The target is an antitoxin SocA-like protein from Eubacteriales that contains a Panacea domain.

Target sequence: MNAIELSKNIIAYAAMNGYQVTNLKLQKTLYYVQGYYLARFGKPLFADEIVNWAYGPVVPEAYFKFCSYGAAPIEAEDIPNYFAGLGYGESGYICKVVNACLCRTARRLVEKTHTEDPWLNTFRNQTIDVMSIRDFFSKNDPLGIK

The site spans helices and neighbouring loops, with a mix of aromatic, polar and charged residues. The starting design is an 88-residue minibinder that meets it with helices and a pair of strands.

Starting binder sequence: MKKKESVKLGGKEYTPEDVLSLVDKYVASNDEESLEHALEVFAYFFKKVFGSKEEALEEFKERFEEKLKNPDEVFAELEEILDEYFKQ

The two are predicted to dock like this:
Amino acid sequence: MNAIELSKNIIAYAAMNGYQVTNLKLQKTLYYVQGYYLARFGKPLFADEIVNWAYGPVVPEAYFKFCSYGAAPIEAEDIPNYFAGLGYGESGYICKVVNACLCRTARRLVEKTHTEDPWLNTFRNQTIDVMSIRDFFSKNDPLGIK
Amino acid sequence: MKKKESVKLGGKEYTPEDVLSLVDKYVASNDEESLEHALEVFAYFFKKVFGSKEEALEEFKERFEEKLKNPDEVFAELEEILDEYFKQ
Repeated sequence: MNAIELSKNIIAYAAMNGYQVTNLKLQKTLYYVQGYYLARFGKPLFADEIVNWAYGPVVPEAYFKFCSYGAAPIEAEDIPNYFAGLGYGESGYICKVVNACLCRTARRLVEKTHTEDPWLNTFRNQTIDVMSIRDFFSKNDPLGIK
Repeated sequence: MKKKESVKLGGKEYTPEDVLSLVDKYVASNDEESLEHALEVFAYFFKKVFGSKEEALEEFKERFEEKLKNPDEVFAELEEILDEYFKQ
């Protein structure tokens, strides 16, 4: 799965559950999903780079896909079976992480990323190392889902 | 320094002008968050297009100097972002 496909699923899942997703919220959700997935399954969910921006981690492939919305909620596509094609038990875990992000504001998520080693230990606009993300989420539960 | 014709990002082809127009939108909003997004978008894209920090910074100054409330502060911040990016 790539970050754009994951993004479309997150947005559709959120809309079905009564949540709107802005590009900023989307980027933080992608980061946390990747982090929890790395810690749980030992491999990245998507290969797209995550970079260190002032307003927290960003996935530029997804950012530029949806940047035309500006600060407005992203329109959901019709996706009949969210996260279909993921392995056994993966979709349920991803939904758990997404729910934890949806119940928080984008600002709150940004603030959380600013206290976490992956963001703190990466120079601005550089790729956040996948192993740094995995190590952090293996030792920490920043969203309290465990 | 020559400009690339386009860069594919997020499944779309972006020319330098496409990105400058997007940055214009953020700059016109004239709030702190939008400005930060403008700088990050500009730096990320134009690192791929320009061979040097100096060319990227000059392009930004030429386009946006008269559109900004505090251009010198913004240019200093952009320079910091570009420094980190070009250090790689």

Every structure and binding outcome here comes from computation, not from experiment. Each candidate carries one or more mutations in the binder and is compared with the parent, the best design up to that point.

What does V41W do in the binder's second helix?

Prediction: It underperforms in silico. Val41 sits against the target's Trp53, Tyr63 and Phe64, whereas the tryptophan candidate cannot be placed reliably. A large, rigid ring may be too much for the space among these aromatics.

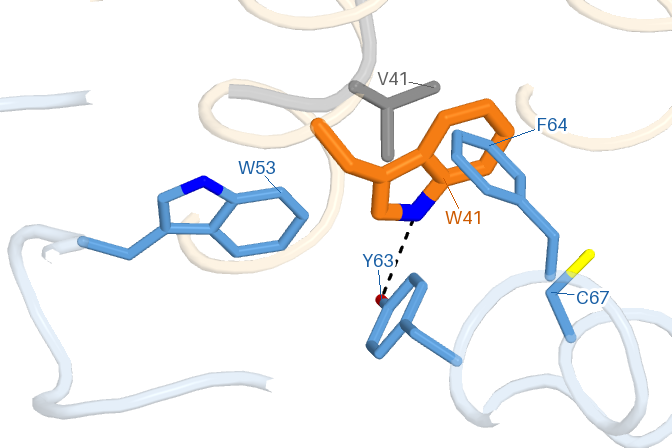
V41W beside target Trp53, Tyr63, Phe64 and Cys67, with the old side chain gray, the new one orange and target residues blue. Dashes in these pictures mark polar contacts in a single prediction; the description keeps to bonds found in a majority of the models.

How does H37F+V41F, on the same helix, compare?

Prediction: The modelled interaction gets weaker. In the parent, His37 rests against target Tyr63 and hydrogen-bonds to it, with Val41 one turn away. The candidate has no dependable bound arrangement. A ring at 41 may again crowd the site, but the two mutations cannot be judged separately.

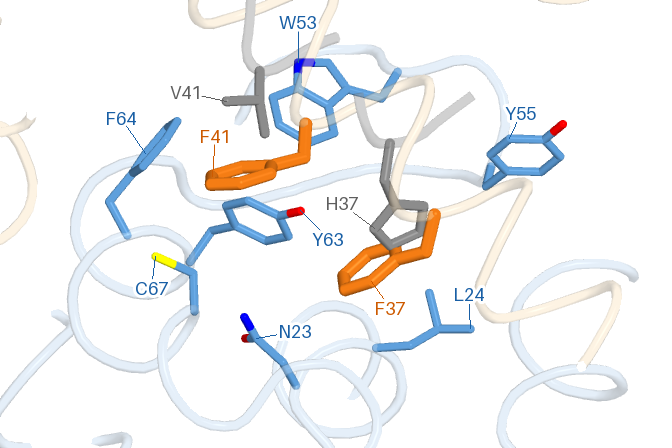
H37F+V41F with target residues including Leu24, Trp53, Tyr55, Tyr63 and Phe64.

What follows from Y44R, further along that helix?

Prediction: A large loss in silico. Tyr44 lies against the target's Trp53, Pro60 and Phe64, and with arginine the binder's placement becomes uncertain. A flexible, charged chain is probably a poor substitute for a flat ring on this nonpolar patch.

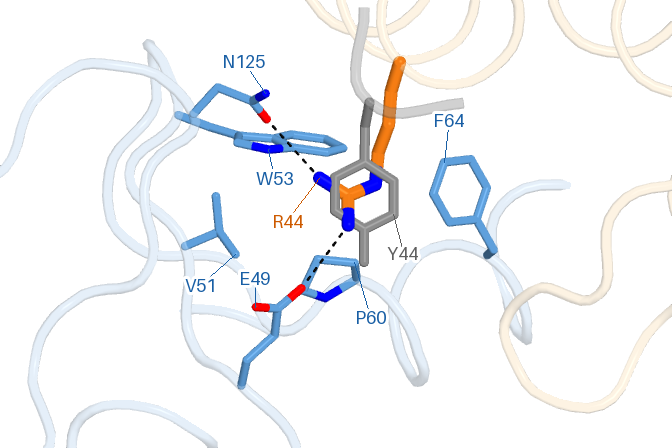
Y44R with target residues including Glu49, Trp53, Pro60 and Phe64.

How does the first helix respond to L22Y?

Prediction: This candidate underperforms the parent. Leu22 touches target Cys67, but no reliable complex emerges with tyrosine. The spot may suit leucine's shape better than a longer, polar-tipped ring.

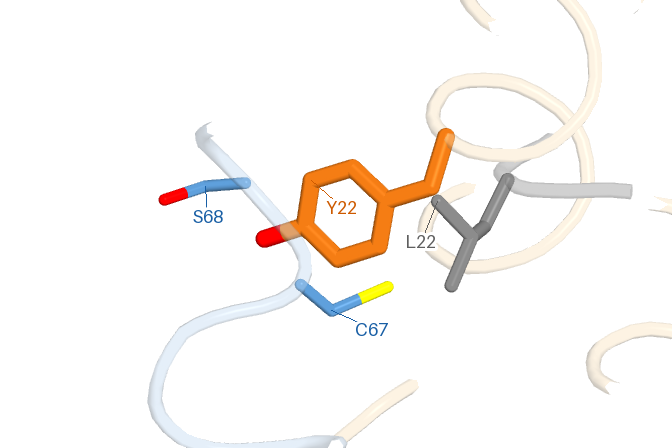
L22Y near target Cys67 and Ser68.

What happens with Y44H?

Prediction: The modelled interaction weakens. His44 keeps the contact with target Phe64 but loses Trp53 and Pro60, suggesting that the smaller, more polar ring covers too little of the patch. Elsewhere, binder Tyr85 gains a hydrogen bond to target Asn125, while binder Gln88 leaves target Gln126.

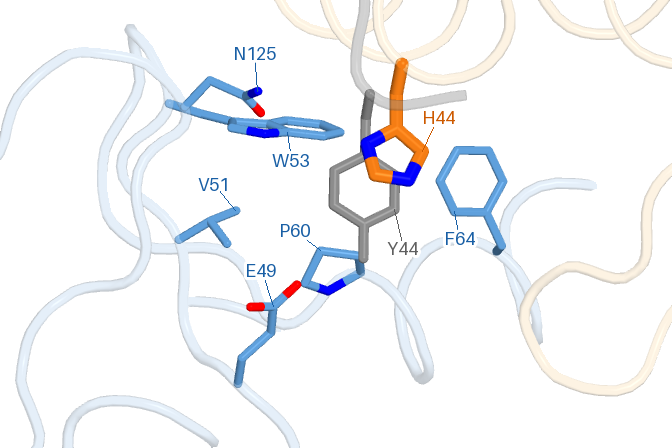
Y44H with target residues including Trp53, Pro60, Phe64 and Asn125.

What is the effect of Y14F, in the second strand?

Prediction: It outperforms the parent by a wide margin in silico and is carried forward. Tyr14 touches target Phe64 and hydrogen-bonds to its backbone. Phe14 gives up that bond, keeps the ring contact and also reaches target Cys67. Binder Glu36 gains a salt bridge to target Arg107, while binder Tyr26 loses its bond to target Tyr63. A hydroxyl is costly to strip of water, so a purely nonpolar ring may settle here more easily.

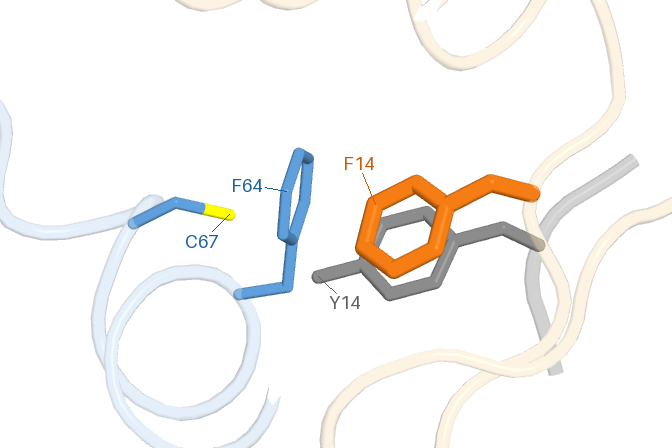
Y14F beside target Phe64 and Cys67.

How does L22A+E33I fare across the first two helices?

Prediction: The modelled interaction gets weaker. Ala22 still touches target Cys67. Ile33 keeps the glutamate's contact with target Leu24 and trades Ala71 for Tyr55 and Arg107. The binder shifts, and its Glu36 loses the salt bridge to target Arg107. Either the smaller side chain at 22 or the lost charge at 33 could be responsible.

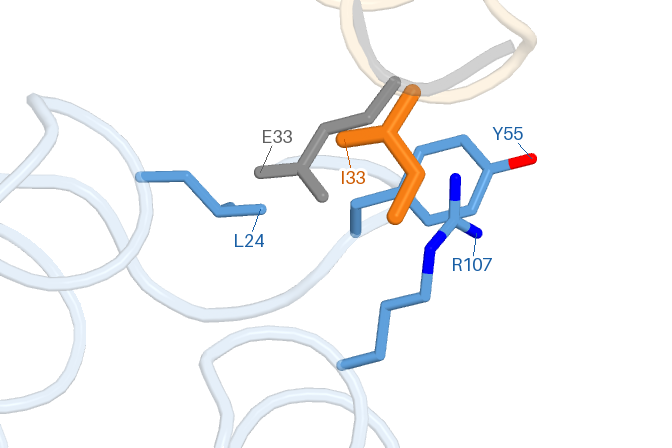
E33I near target Leu24, Tyr55 and Arg107, with the old binder laid onto the new pose.

What does H37F+V41M do to the second helix?

Prediction: The modelled interaction gets stronger, and this candidate becomes the parent. His37 touches the target's Leu24, Tyr63 and Ala71. Phe37 gives up Ala71 and the hydrogen bond to Tyr63, but nestles among Leu24, Trp53, Tyr55 and Tyr63. Met41 extends valine's contact with target Tyr63 to Phe64 and Cys67, and the binder repositions. Flexible methionine may fit where rigid rings do not, although those were tried on a different parent and the gain belongs to the pair.

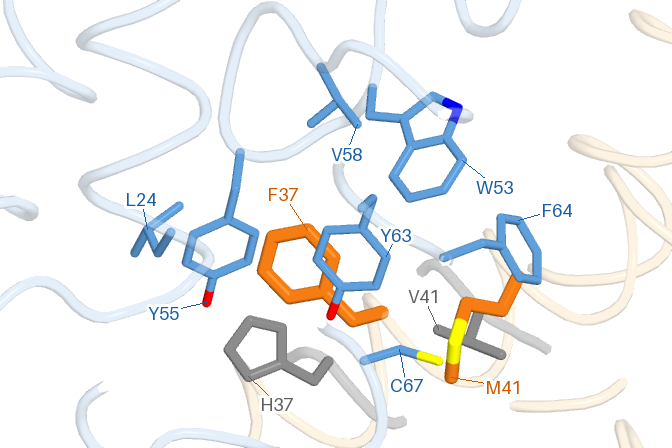
H37F+V41M with target residues including Leu24, Trp53, Tyr55, Tyr63, Phe64 and Cys67.

What comes of E40D, which keeps the charge on a shorter chain?

Prediction: It underperforms in silico. Glu40 lies against target Trp53 and hydrogen-bonds to Asn125 and the backbone of Ala54. Asp40 keeps the Trp53 and Ala54 contacts but exchanges Asn125 for the backbone of Tyr55. Binder Tyr26 also loses its hold on target Cys67. Glutamate's extra length may bridge the target's loops more comfortably.

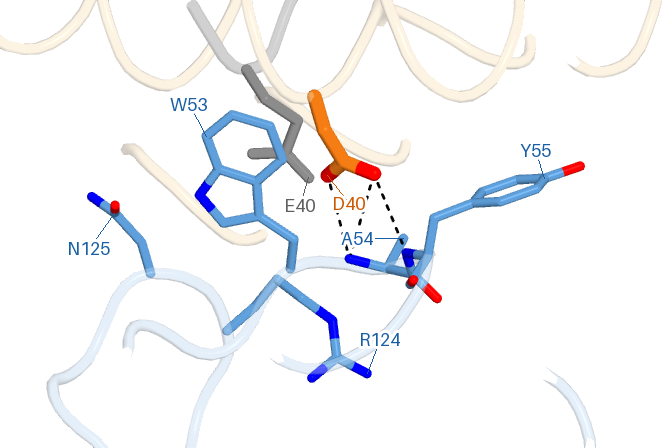
E40D with target Trp53, Ala54, Tyr55, Arg124 and Asn125.

Where does L22I+E84Q leave the design?

Prediction: The modelled interaction gets much weaker. Ile22 still meets target Cys67. In the fourth helix, Gln84 stays against target Arg124 but loses the backbone hydrogen bond that Glu84 makes to Gln126. Binder Tyr26 lets go of target Cys67, and binder Phe37 of target Tyr55. Isoleucine's branching may disturb the first helix, but neither mutation is tested alone.

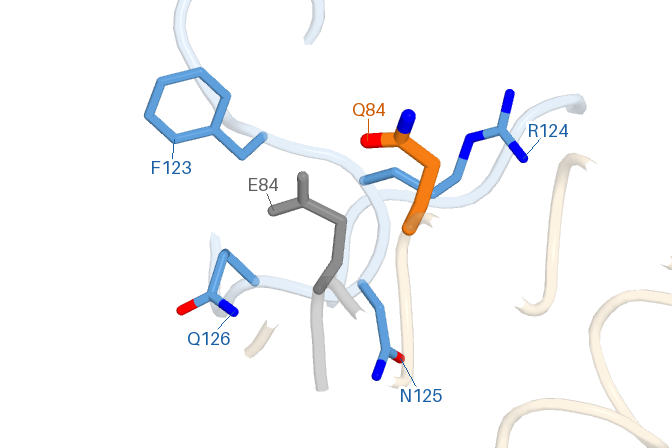
E84Q beside target Phe123, Arg124, Asn125 and Gln126.

What about reversing a charge with E84R?

Prediction: The candidate outperforms the parent in silico and replaces it. Arg84 retains the contact with target Arg124 and the backbone bond to Gln126, and now also lies along Asn125 and hydrogen-bonds to it. This puts like charges close together, and binder Glu77 and Ile81 both lose contact with target Arg124. Arginine's reach and hydrogen bonding apparently outweigh those costs.

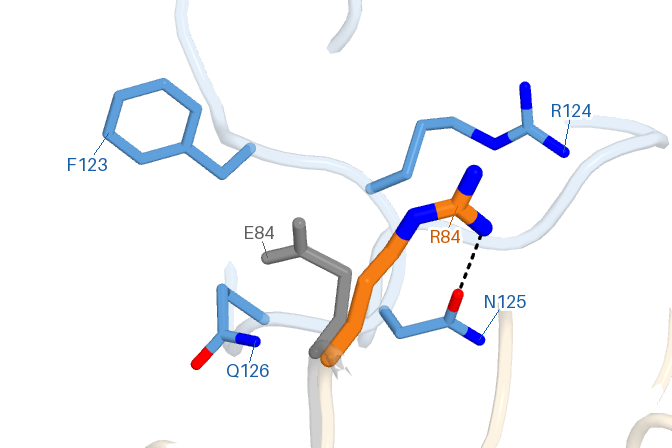
E84R beside target Phe123, Arg124, Asn125 and Gln126.

How does I81Q, one turn away, affect binding?

Prediction: The modelled interaction is about the same, so the parent stays. Ile81 only grazes target Asn125, while Gln81 rests against it and forms a hydrogen bond. However, binder Glu40 and Tyr85 lose their bonds to Asn125, and Tyr85 also loses its bond to target Trp53. The new bond seems merely to displace existing ones.

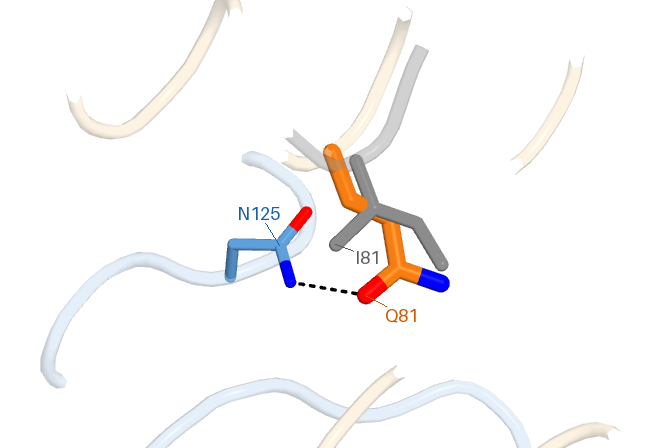
I81Q next to target Asn125.

What does E77K do in the same helix?

Prediction: It performs on a par with the parent in silico and is not kept. Neither Glu77 nor Lys77 makes lasting contact with the target, which probably explains why the charge matters so little.

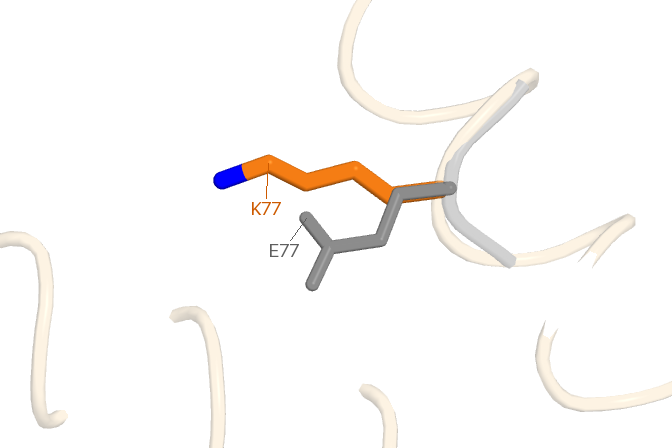
E77K, with no target residue close enough to be drawn.

What results from S34M+E40D in the second helix?

Prediction: Modelled binding is essentially unchanged, and the parent remains. Ser34 has no persistent partner, whereas Met34 reaches the target's Gly70 and Ala71. Asp40 keeps its contacts with target Trp53 and Ala54, forms a salt bridge with Arg124 and bonds to Asn125 through its own backbone. Methionine may offset a cost of aspartate, though E40D alone was tried on an earlier parent.

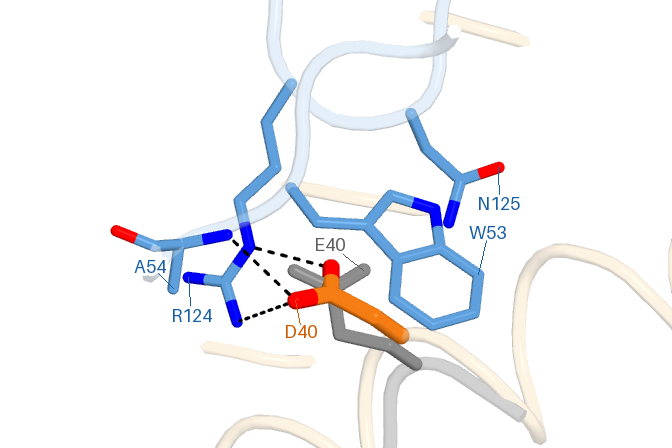
E40D with target Trp53, Ala54, Arg124 and Asn125.

How does the first strand take L9F?

Prediction: It underperforms badly in silico. Both Leu9 and Phe9 touch target Phe64, and the only contact lost is a hydrogen bond from binder Tyr85 to target Asn125. The contacts do not explain so large a drop.

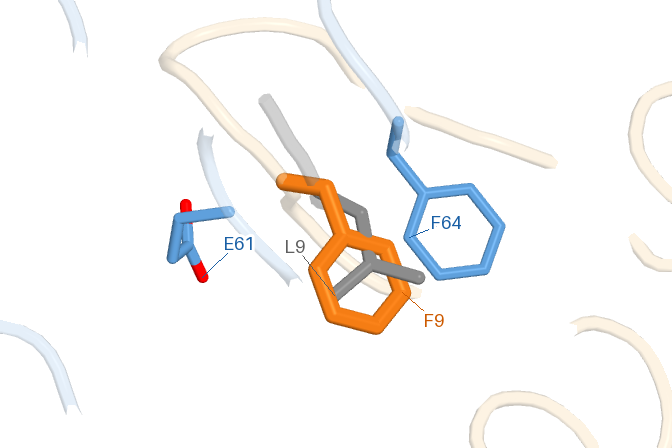
L9F near target Glu61 and Phe64.

What is the outcome of Y44P?

Prediction: The modelled interaction gets far weaker. In this parent, Tyr44 hydrogen-bonds to target Glu49 as well as covering Trp53, Pro60 and Phe64. With proline, no trustworthy complex is found. Proline removes the aromatic ring and lacks the backbone hydrogen that a helix needs, so it probably harms both the contact and the fold.

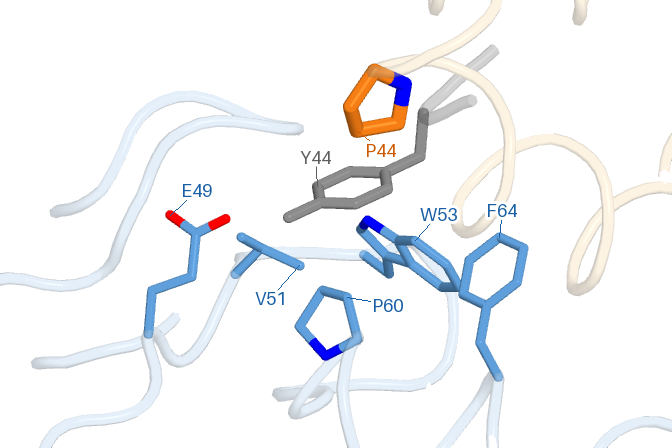
Y44P near target Glu49, Val51, Trp53, Pro60 and Phe64, with the variant laid onto the earlier design's pose.

How does L9I+E40D compare with the parent?

Prediction: The pair underperforms in silico. Ile9 keeps leucine's contact with target Phe64, and Asp40 again holds Trp53 and Ala54 while forming a salt bridge to Arg124. Binder Tyr26, however, loses the target's Cys67 and Gly70. Either mutation could contribute, and the added salt bridge is not enough to compensate.

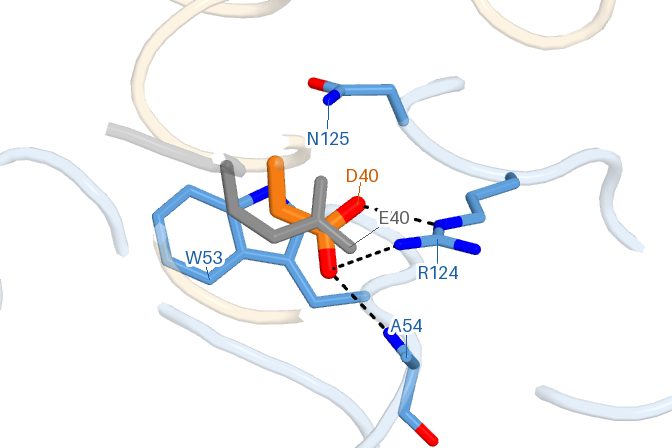
E40D with target Trp53, Ala54, Arg124 and Asn125.

The best design overall carries Y14F+H37F+V41M+E84R. It far outperforms the starting design in silico, and its interface is predicted with confidence.

Final binder sequence: MKKKESVKLGGKEFTPEDVLSLVDKYVASNDEESLEFALEMFAYFFKKVFGSKEEALEEFKERFEEKLKNPDEVFAELEEILDRYFKQ

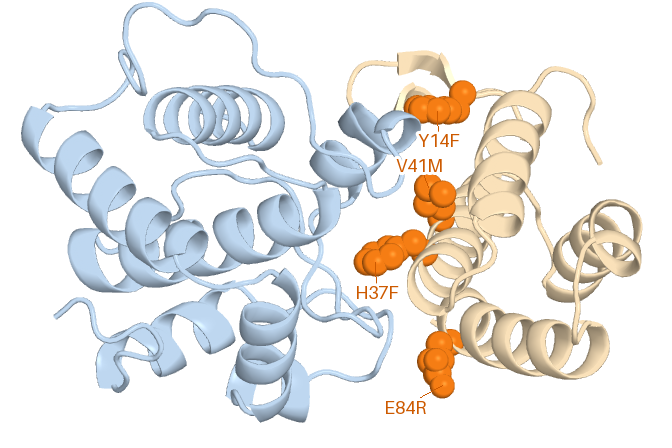
The final complex, with the target pale blue, the binder pale orange and side chains that differ from the start as orange spheres.

The predictions favor a binder that covers the target's Trp53, Tyr55, Tyr63 and Phe64 with well-fitting nonpolar side chains. That means phenylalanine at binder position 14, phenylalanine at 37 paired with flexible methionine at 41, and tyrosine at 44. Leucine is preferred at binder positions 9 and 22, facing target Phe64 and Cys67 respectively. Along the polar edge, the predictions favor long side chains that can hydrogen-bond: Glu40 reaching the target's Ala54 backbone and Asn125, and Arg84 lying along target Arg124 and Asn125.

They argue against bulky rings at binder positions 9, 22 and 41, and against arginine, histidine or proline at 44. No candidate with aspartate at 40 improves on its parent, and the changes tried at 77 and 81 make little difference. An added hydrogen bond or salt bridge need not strengthen predicted binding, so each is best judged together with the contacts it displaces.